Q: The target is an acyltransferase from Alistipes: MLYKYIRTFGNLLHCIWPYSLSQRFSRYYAWFYTAWIAHNVRKIGLHTEVEPGLYLVNGKKYIEIGDYCLIGRNSHITAHEMPQYNTPVKISIGDGCMFGPDMHITAVNSIRIGKNVRTGKSVLISDNSHGDPKDMALRNIAPNARPIYSKGAIVIGDNVWIGEKAAILAGVTIGEGAIIGANAVVTKNIPPYSIAAGIPARIIK

The starting design is a 73-residue minibinder: SSPGEVSDEFLDQFARWYAAFSQPDATDEEADRFLAGLLRLAGSDNPELAELGREMLEFFFTEEDVEAFRRRQ

Backbone model:
Amino acid sequence: MLYKYIRTFGNLLHCIWPYSLSQRFSRYYAWFYTAWIAHNVRKIGLHTEVEPGLYLVNGKKYIEIGDYCLIGRNSHITAHEMPQYNTPVKISIGDGCMFGPDMHITAVNSIRIGKNVRTGKSVLISDNSHGDPKDMALRNIAPNARPIYSKGAIVIGDNVWIGEKAAILAGVTIGEGAIIGANAVVTKNIPPYSIAAGIPARIIK
Amino acid sequence: SSPGEVSDEFLDQFARWYAAFSQPDATDEEADRFLAGLLRLAGSDNPELAELGREMLEFFFTEEDVEAFRRRQ
């Protein structure tokens, strides 16, 4: 029985490698995990660490990750083929980025993330949604049955902070050095070196 | 100025202190300026700014870092 096997293995593992000791080696697990998944991205840079649980779609074809990045556990980085969007690198992550756990980055068109971008946990960056809201013929179709649509590419400049649970939506450019507050929903461009928060996000300064 | 209030000038400077700190070659002085800014932001009367300050503070600095900084003041 599978459950009995799993339980017995866990008990044996504890006897030779206690759970508390495994937490000290969590970084070594990230190094191994990164080497294991590296062939499933178009490019992954030197000294980049990906924590376990990464969910990739089309990484070999469309996803590039720079040097010295940290991608937090259980993240989703997904690129989707659509006939009208032929971008050769759909998700580009610059050097020195540090993403918190549970990131969700999804592209059909283009998401370009600059250098030294840092995020809290559970941040969404999505250049797409179901259906063009301006297409009146789609209003009678359930949202998940509508065709995928991208209002435009996302560009995130260097040295940006994106707070926990914030969402960056299609067509948004975030200028370098901008700071996005927790839970913000960014639907419009954010100037460089500004602070934005709220739903929808507004410039605080 | 009064405790808890932050000016537009402070917020502009804070964004620039963060940008400097986020560079790979950031100095200890740049880290201290950013940390000082975070502590003031976390004490802001504006709940959105205070939350921002607390979240970034927890992300970038340990309590030991903060305590050591305060001893240097």

How does it sit?

A: All structures and binding outcomes here are computed, not measured. The binder lays its first and third helices across the target's Trp161, Ile179, Tyr193 and Ile195, with polar contacts to Asn159 and Arg202 nearby. Each design is compared with the best so far, the template.

Q: What happens to binding with valine in place of the binder's Ala15?

A: It likely goes up. This first-helix position keeps the target's Tyr193 and now reaches Ile195, though binder Tyr18 loses Val160. The branched side chain probably fills a hydrophobic gap. This becomes the template.

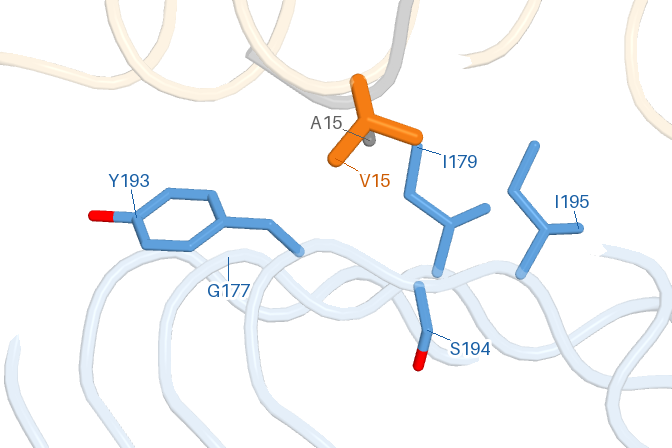
Valine in place of Ala15 near the target's Ile179, Tyr193 and Ile195, with the old side chain gray, the new orange and target residues blue. The close-ups each come from a single predicted structure, whose polar contacts are dashed; the description keeps to bonds found in a majority of the models.

Q: I only want improvements. Does asparagine in place of Gln23, with glycine in place of Asp25 and methionine in place of Phe60, qualify?

A: It qualifies; predicted binding rises. Loop residue 23 keeps its hydrogen bond to the target's Asn159 and adds Asn116. Residue 25 has no lasting contact either way. Met60 keeps the target's Trp161 but leaves Arg118, which binder Phe21 now meets. No mutation can be credited alone, and all three join the template.

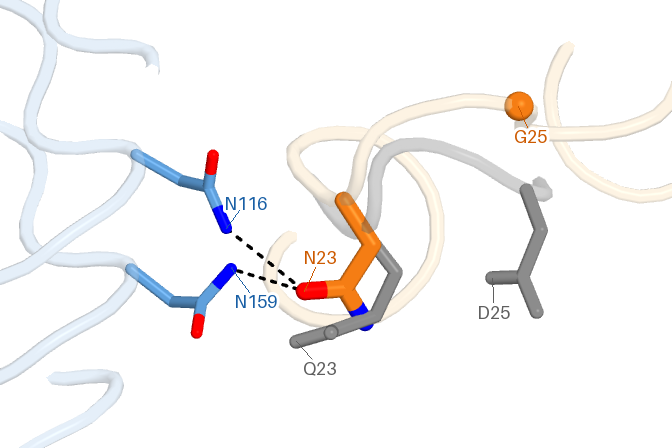
Asparagine in place of Gln23 and glycine in place of Asp25, with the target's Asn116 and Asn159.

Q: How is recognition altered by phenylalanine in place of both Ser22 and Leu49, plus valine in place of Glu55?

A: Predicted recognition worsens sharply, and no reliable pose emerges. Ser22 and Glu55 hydrogen-bond to the target's Asn159 and Glu164 backbone respectively, which their replacements' side chains cannot do. Leu49 only grazes Ile204. The blame cannot be divided.

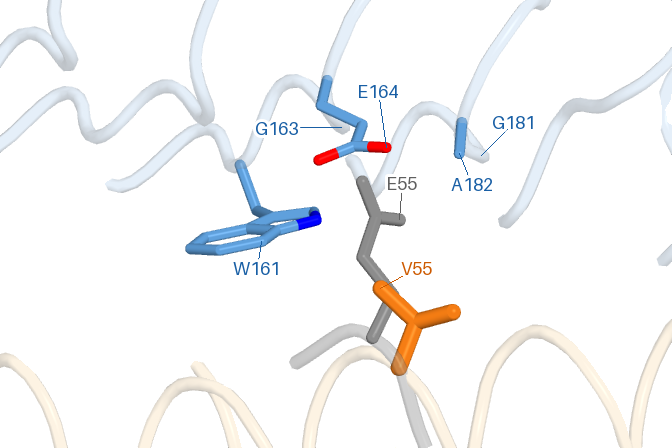
Valine in place of Glu55, with the target's Trp161, Gly163 and Glu164.

Q: Predict the effect of valine in place of Met56 on complex formation.

A: It is predicted to be strongly disfavoured, with no dependable placement. From the third helix, Met56 spans the target's Trp161 and Ile179, and valine is probably too short.

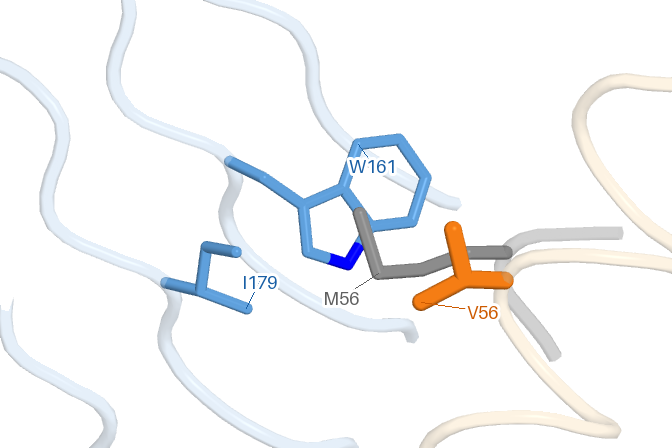
Valine in place of Met56, with the target's Trp161 and Ile179.

Q: Is binding lost with isoleucine in place of Met56?

A: Yes, predicted binding falls steeply. Isoleucine keeps the target's Trp161 but misses Ile179. Both branched replacements suggest that methionine's flexible reach matters.

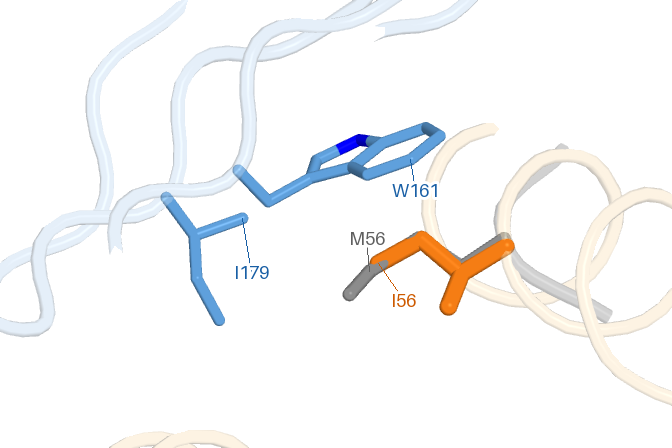
Isoleucine in place of Met56, with the target's Trp161 and Ile179.

Q: What happens with methionine in place of Phe14?

A: Binding likely drops a long way, and the pose is uncertain. Phe14 rests against the target's Ile179, and a flexible chain may be a poor substitute for its broad ring.

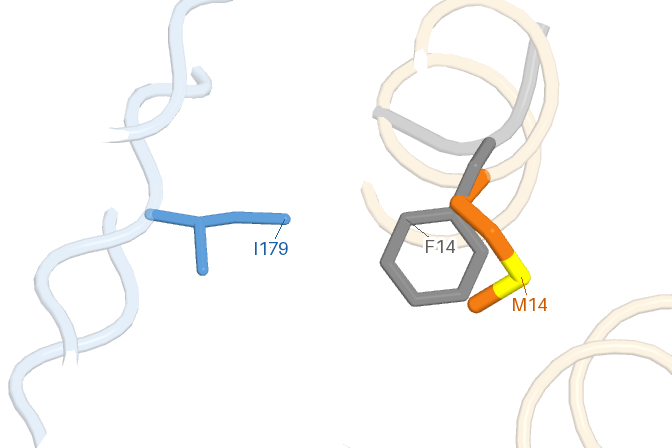
Methionine in place of Phe14, with the target's Ile179.

Q: Does isoleucine in place of both Leu11 and Arg16, with phenylalanine in place of Glu55, count as an improvement?

A: It doesn't; predicted binding plunges, without a trustworthy pose. In the template, Leu11 touches the target's Lys205 and Arg16 touches Tyr193. Glu55's hydrogen bond is again removed, but that mutation is never tested alone.

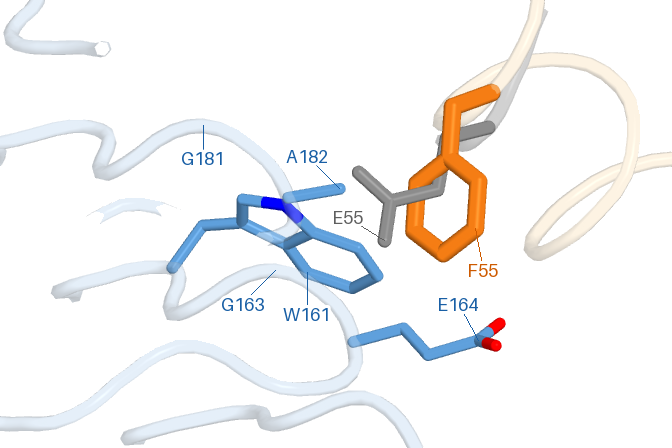
Phenylalanine in place of Glu55, with the target's Trp161, Gly163 and Glu164.

Q: How does glycine in place of Val15 alter recognition?

A: It worsens greatly in the prediction. The template's valine nestles against the target's Ile179, Tyr193 and Ile195, whereas glycine only brushes Gly177, Ile179 and Tyr193. It probably leaves a hollow and may loosen the helix.

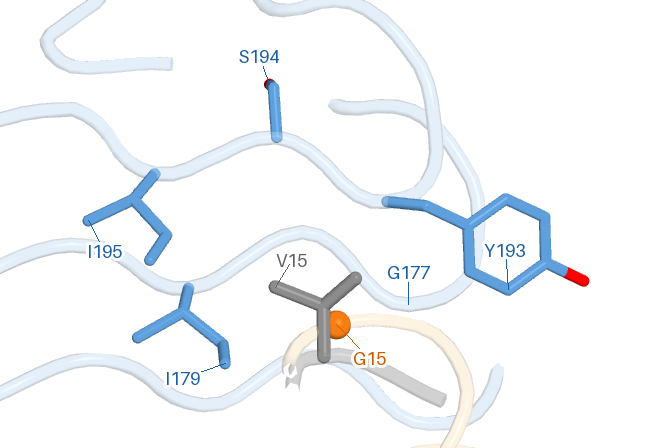
Glycine in place of Val15, with the target's Gly177, Ile179, Tyr193 and Ile195.

Q: What do you predict for phenylalanine in place of Val15?

A: Complex formation should be strongly disfavoured, and the model finds no convincing pose. The ring is probably too large for the space valine fills.

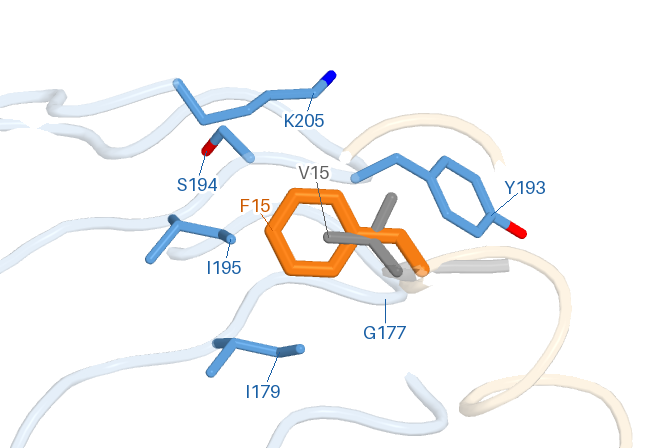
Phenylalanine in place of Val15, overlaid on the template's pose near the target's Ile179, Tyr193 and Ile195.

Q: Is binding lost with threonine in place of Asp12?

A: Yes, a large decline is predicted. The template's Asp12 forms a salt bridge with the target's Lys205. Threonine manages a hydrogen bond, but the negative charge seems to matter.

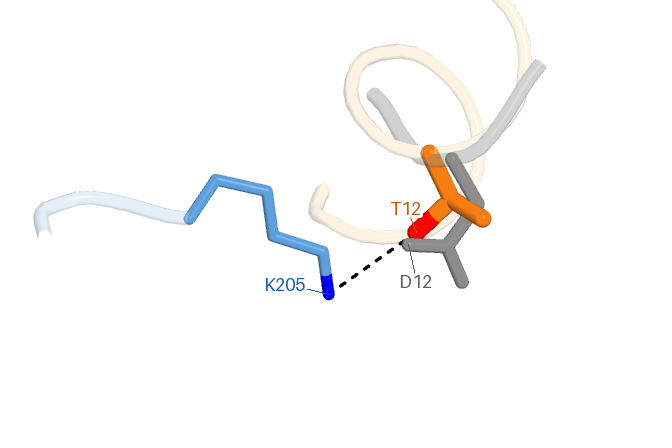
Threonine in place of Asp12, with the target's Lys205.

Q: What happens with valine in place of Tyr18?

A: Binding likely goes far down, with the placement left in doubt. Tyr18 covers the target's Val160, Trp161 and Ile179, a stretch that valine presumably cannot span.

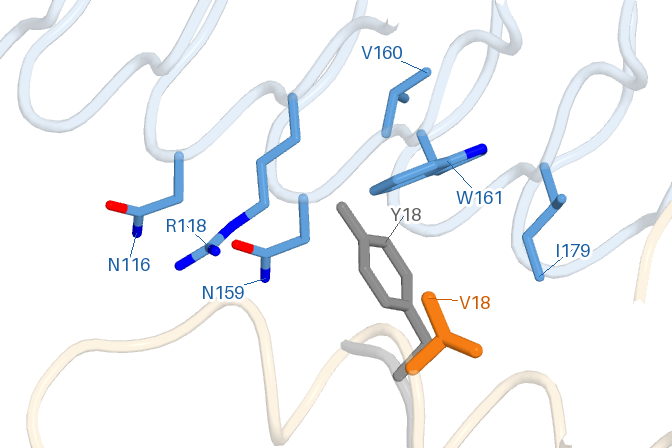
Valine in place of Tyr18, with the target's Val160, Trp161 and Ile179.

Q: Does tyrosine in place of Leu52 make the cut?

A: It doesn't; predicted binding is much weaker, and no pose is credible. Leu52 meets the target's Ile179, where a larger ring with a polar tip may not fit.

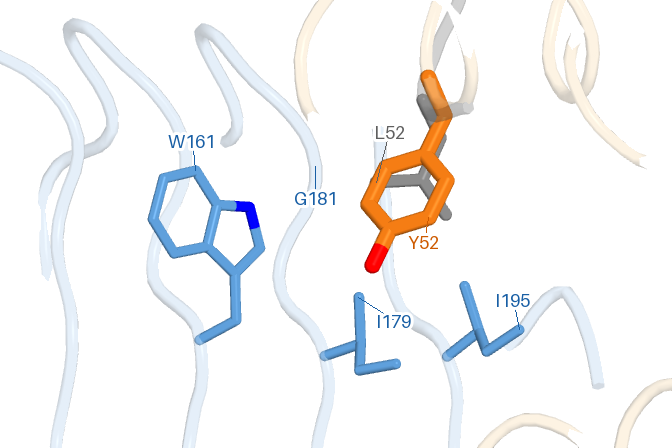
Tyrosine in place of Leu52, overlaid on the template's pose near the target's Trp161, Ile179 and Ile195.

Q: How does recognition change with leucine in place of Ala19, lysine in place of Glu48 and arginine in place of Leu49?

A: It is predicted to worsen severely, with no settled pose. Ala19's backbone hydrogen-bonds to the target's Asn159, and Glu48 forms a salt bridge with Arg202. New positive charges could repel that arginine, though the mutations cannot be judged separately.

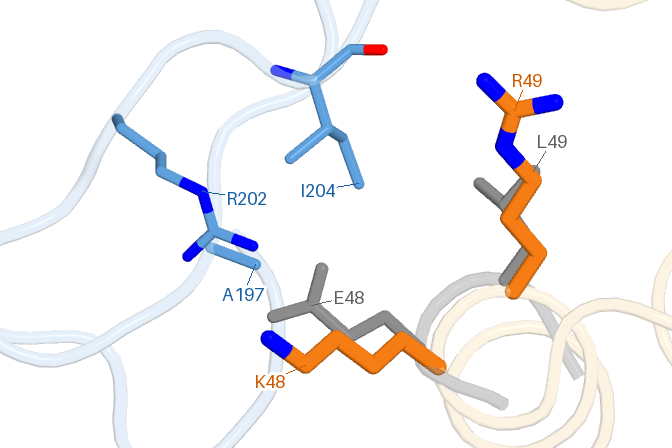
Lysine in place of Glu48 and arginine in place of Leu49, overlaid on the template's pose near the target's Arg202 and Ile204.

Q: Predict the outcome of phenylalanine in place of Leu11.

A: Complex formation is predicted to be heavily disfavoured. The ring keeps leucine's contact with the target's Lys205 and even adds Ile195, so the contacts don't explain the drop.

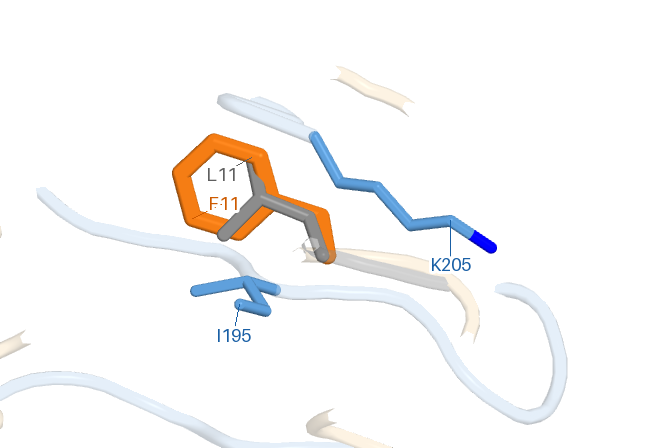
Phenylalanine in place of Leu11, with the target's Ile195 and Lys205.

Q: Is binding lost with tyrosine in place of Phe59?

A: No, a gain is predicted. Phe59 touches only the target's Trp161. Tyrosine keeps that, reaches Gly120 and Glu164, and hydrogen-bonds to Glu164 and the backbone of Lys121. Its hydroxyl appears to suit this polar rim. This is the new template.

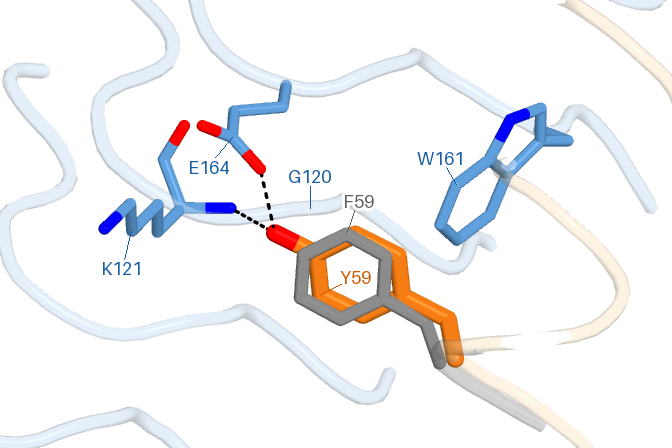
Tyrosine in place of Phe59, with the target's Gly120, Lys121, Trp161 and Glu164.

Q: What happens with serine in place of Asp12?

A: Binding likely falls a great deal. As with threonine, the salt bridge to the target's Lys205 becomes just a hydrogen bond, again pointing to charge. Binder Phe21 also loses Arg118.

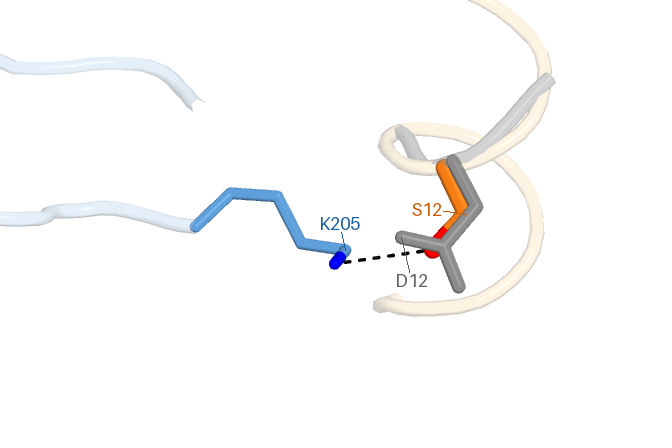
Serine in place of Asp12, with the target's Lys205.

Q: Which design is best overall?

A: The one carrying Val15, Asn23, Gly25, Tyr59 and Met60. It has a confidently modelled interface and is predicted to bind far better than the start.

Its sequence is: SSPGEVSDEFLDQFVRWYAAFSNPGATDEEADRFLAGLLRLAGSDNPELAELGREMLEYMFTEEDVEAFRRRQ

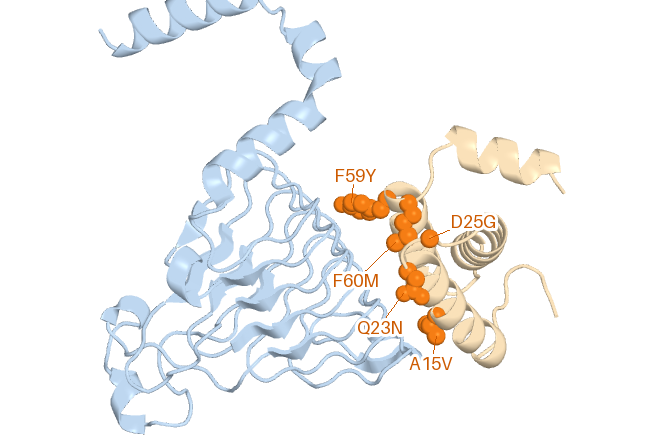
The final complex, with the target pale blue, the binder pale orange and side chains that differ from the start as orange spheres.

Q: What does this target want from a binder?

A: The predictions favour a closely fitted hydrophobic centre over the target's Trp161, Ile179, Tyr193 and Ile195. The binder supplies rings at Phe14 and Tyr18, a modest branched side chain at Val15, leucine at 52 and a long, flexible Met56.

Around that centre, they favour a negative Asp12 facing the target's Lys205 and a hydrogen-bonding Tyr59 beside Lys121 and Glu164. The binder's Ser22, Asn23, Glu48 and Glu55 also make polar contacts, though none is tested alone.

Avoid bulky rings at binder positions 11, 15 and 52, glycine at 15, swapping away the rings at 14 and 18, branched residues at 56 and neutralising Asp12.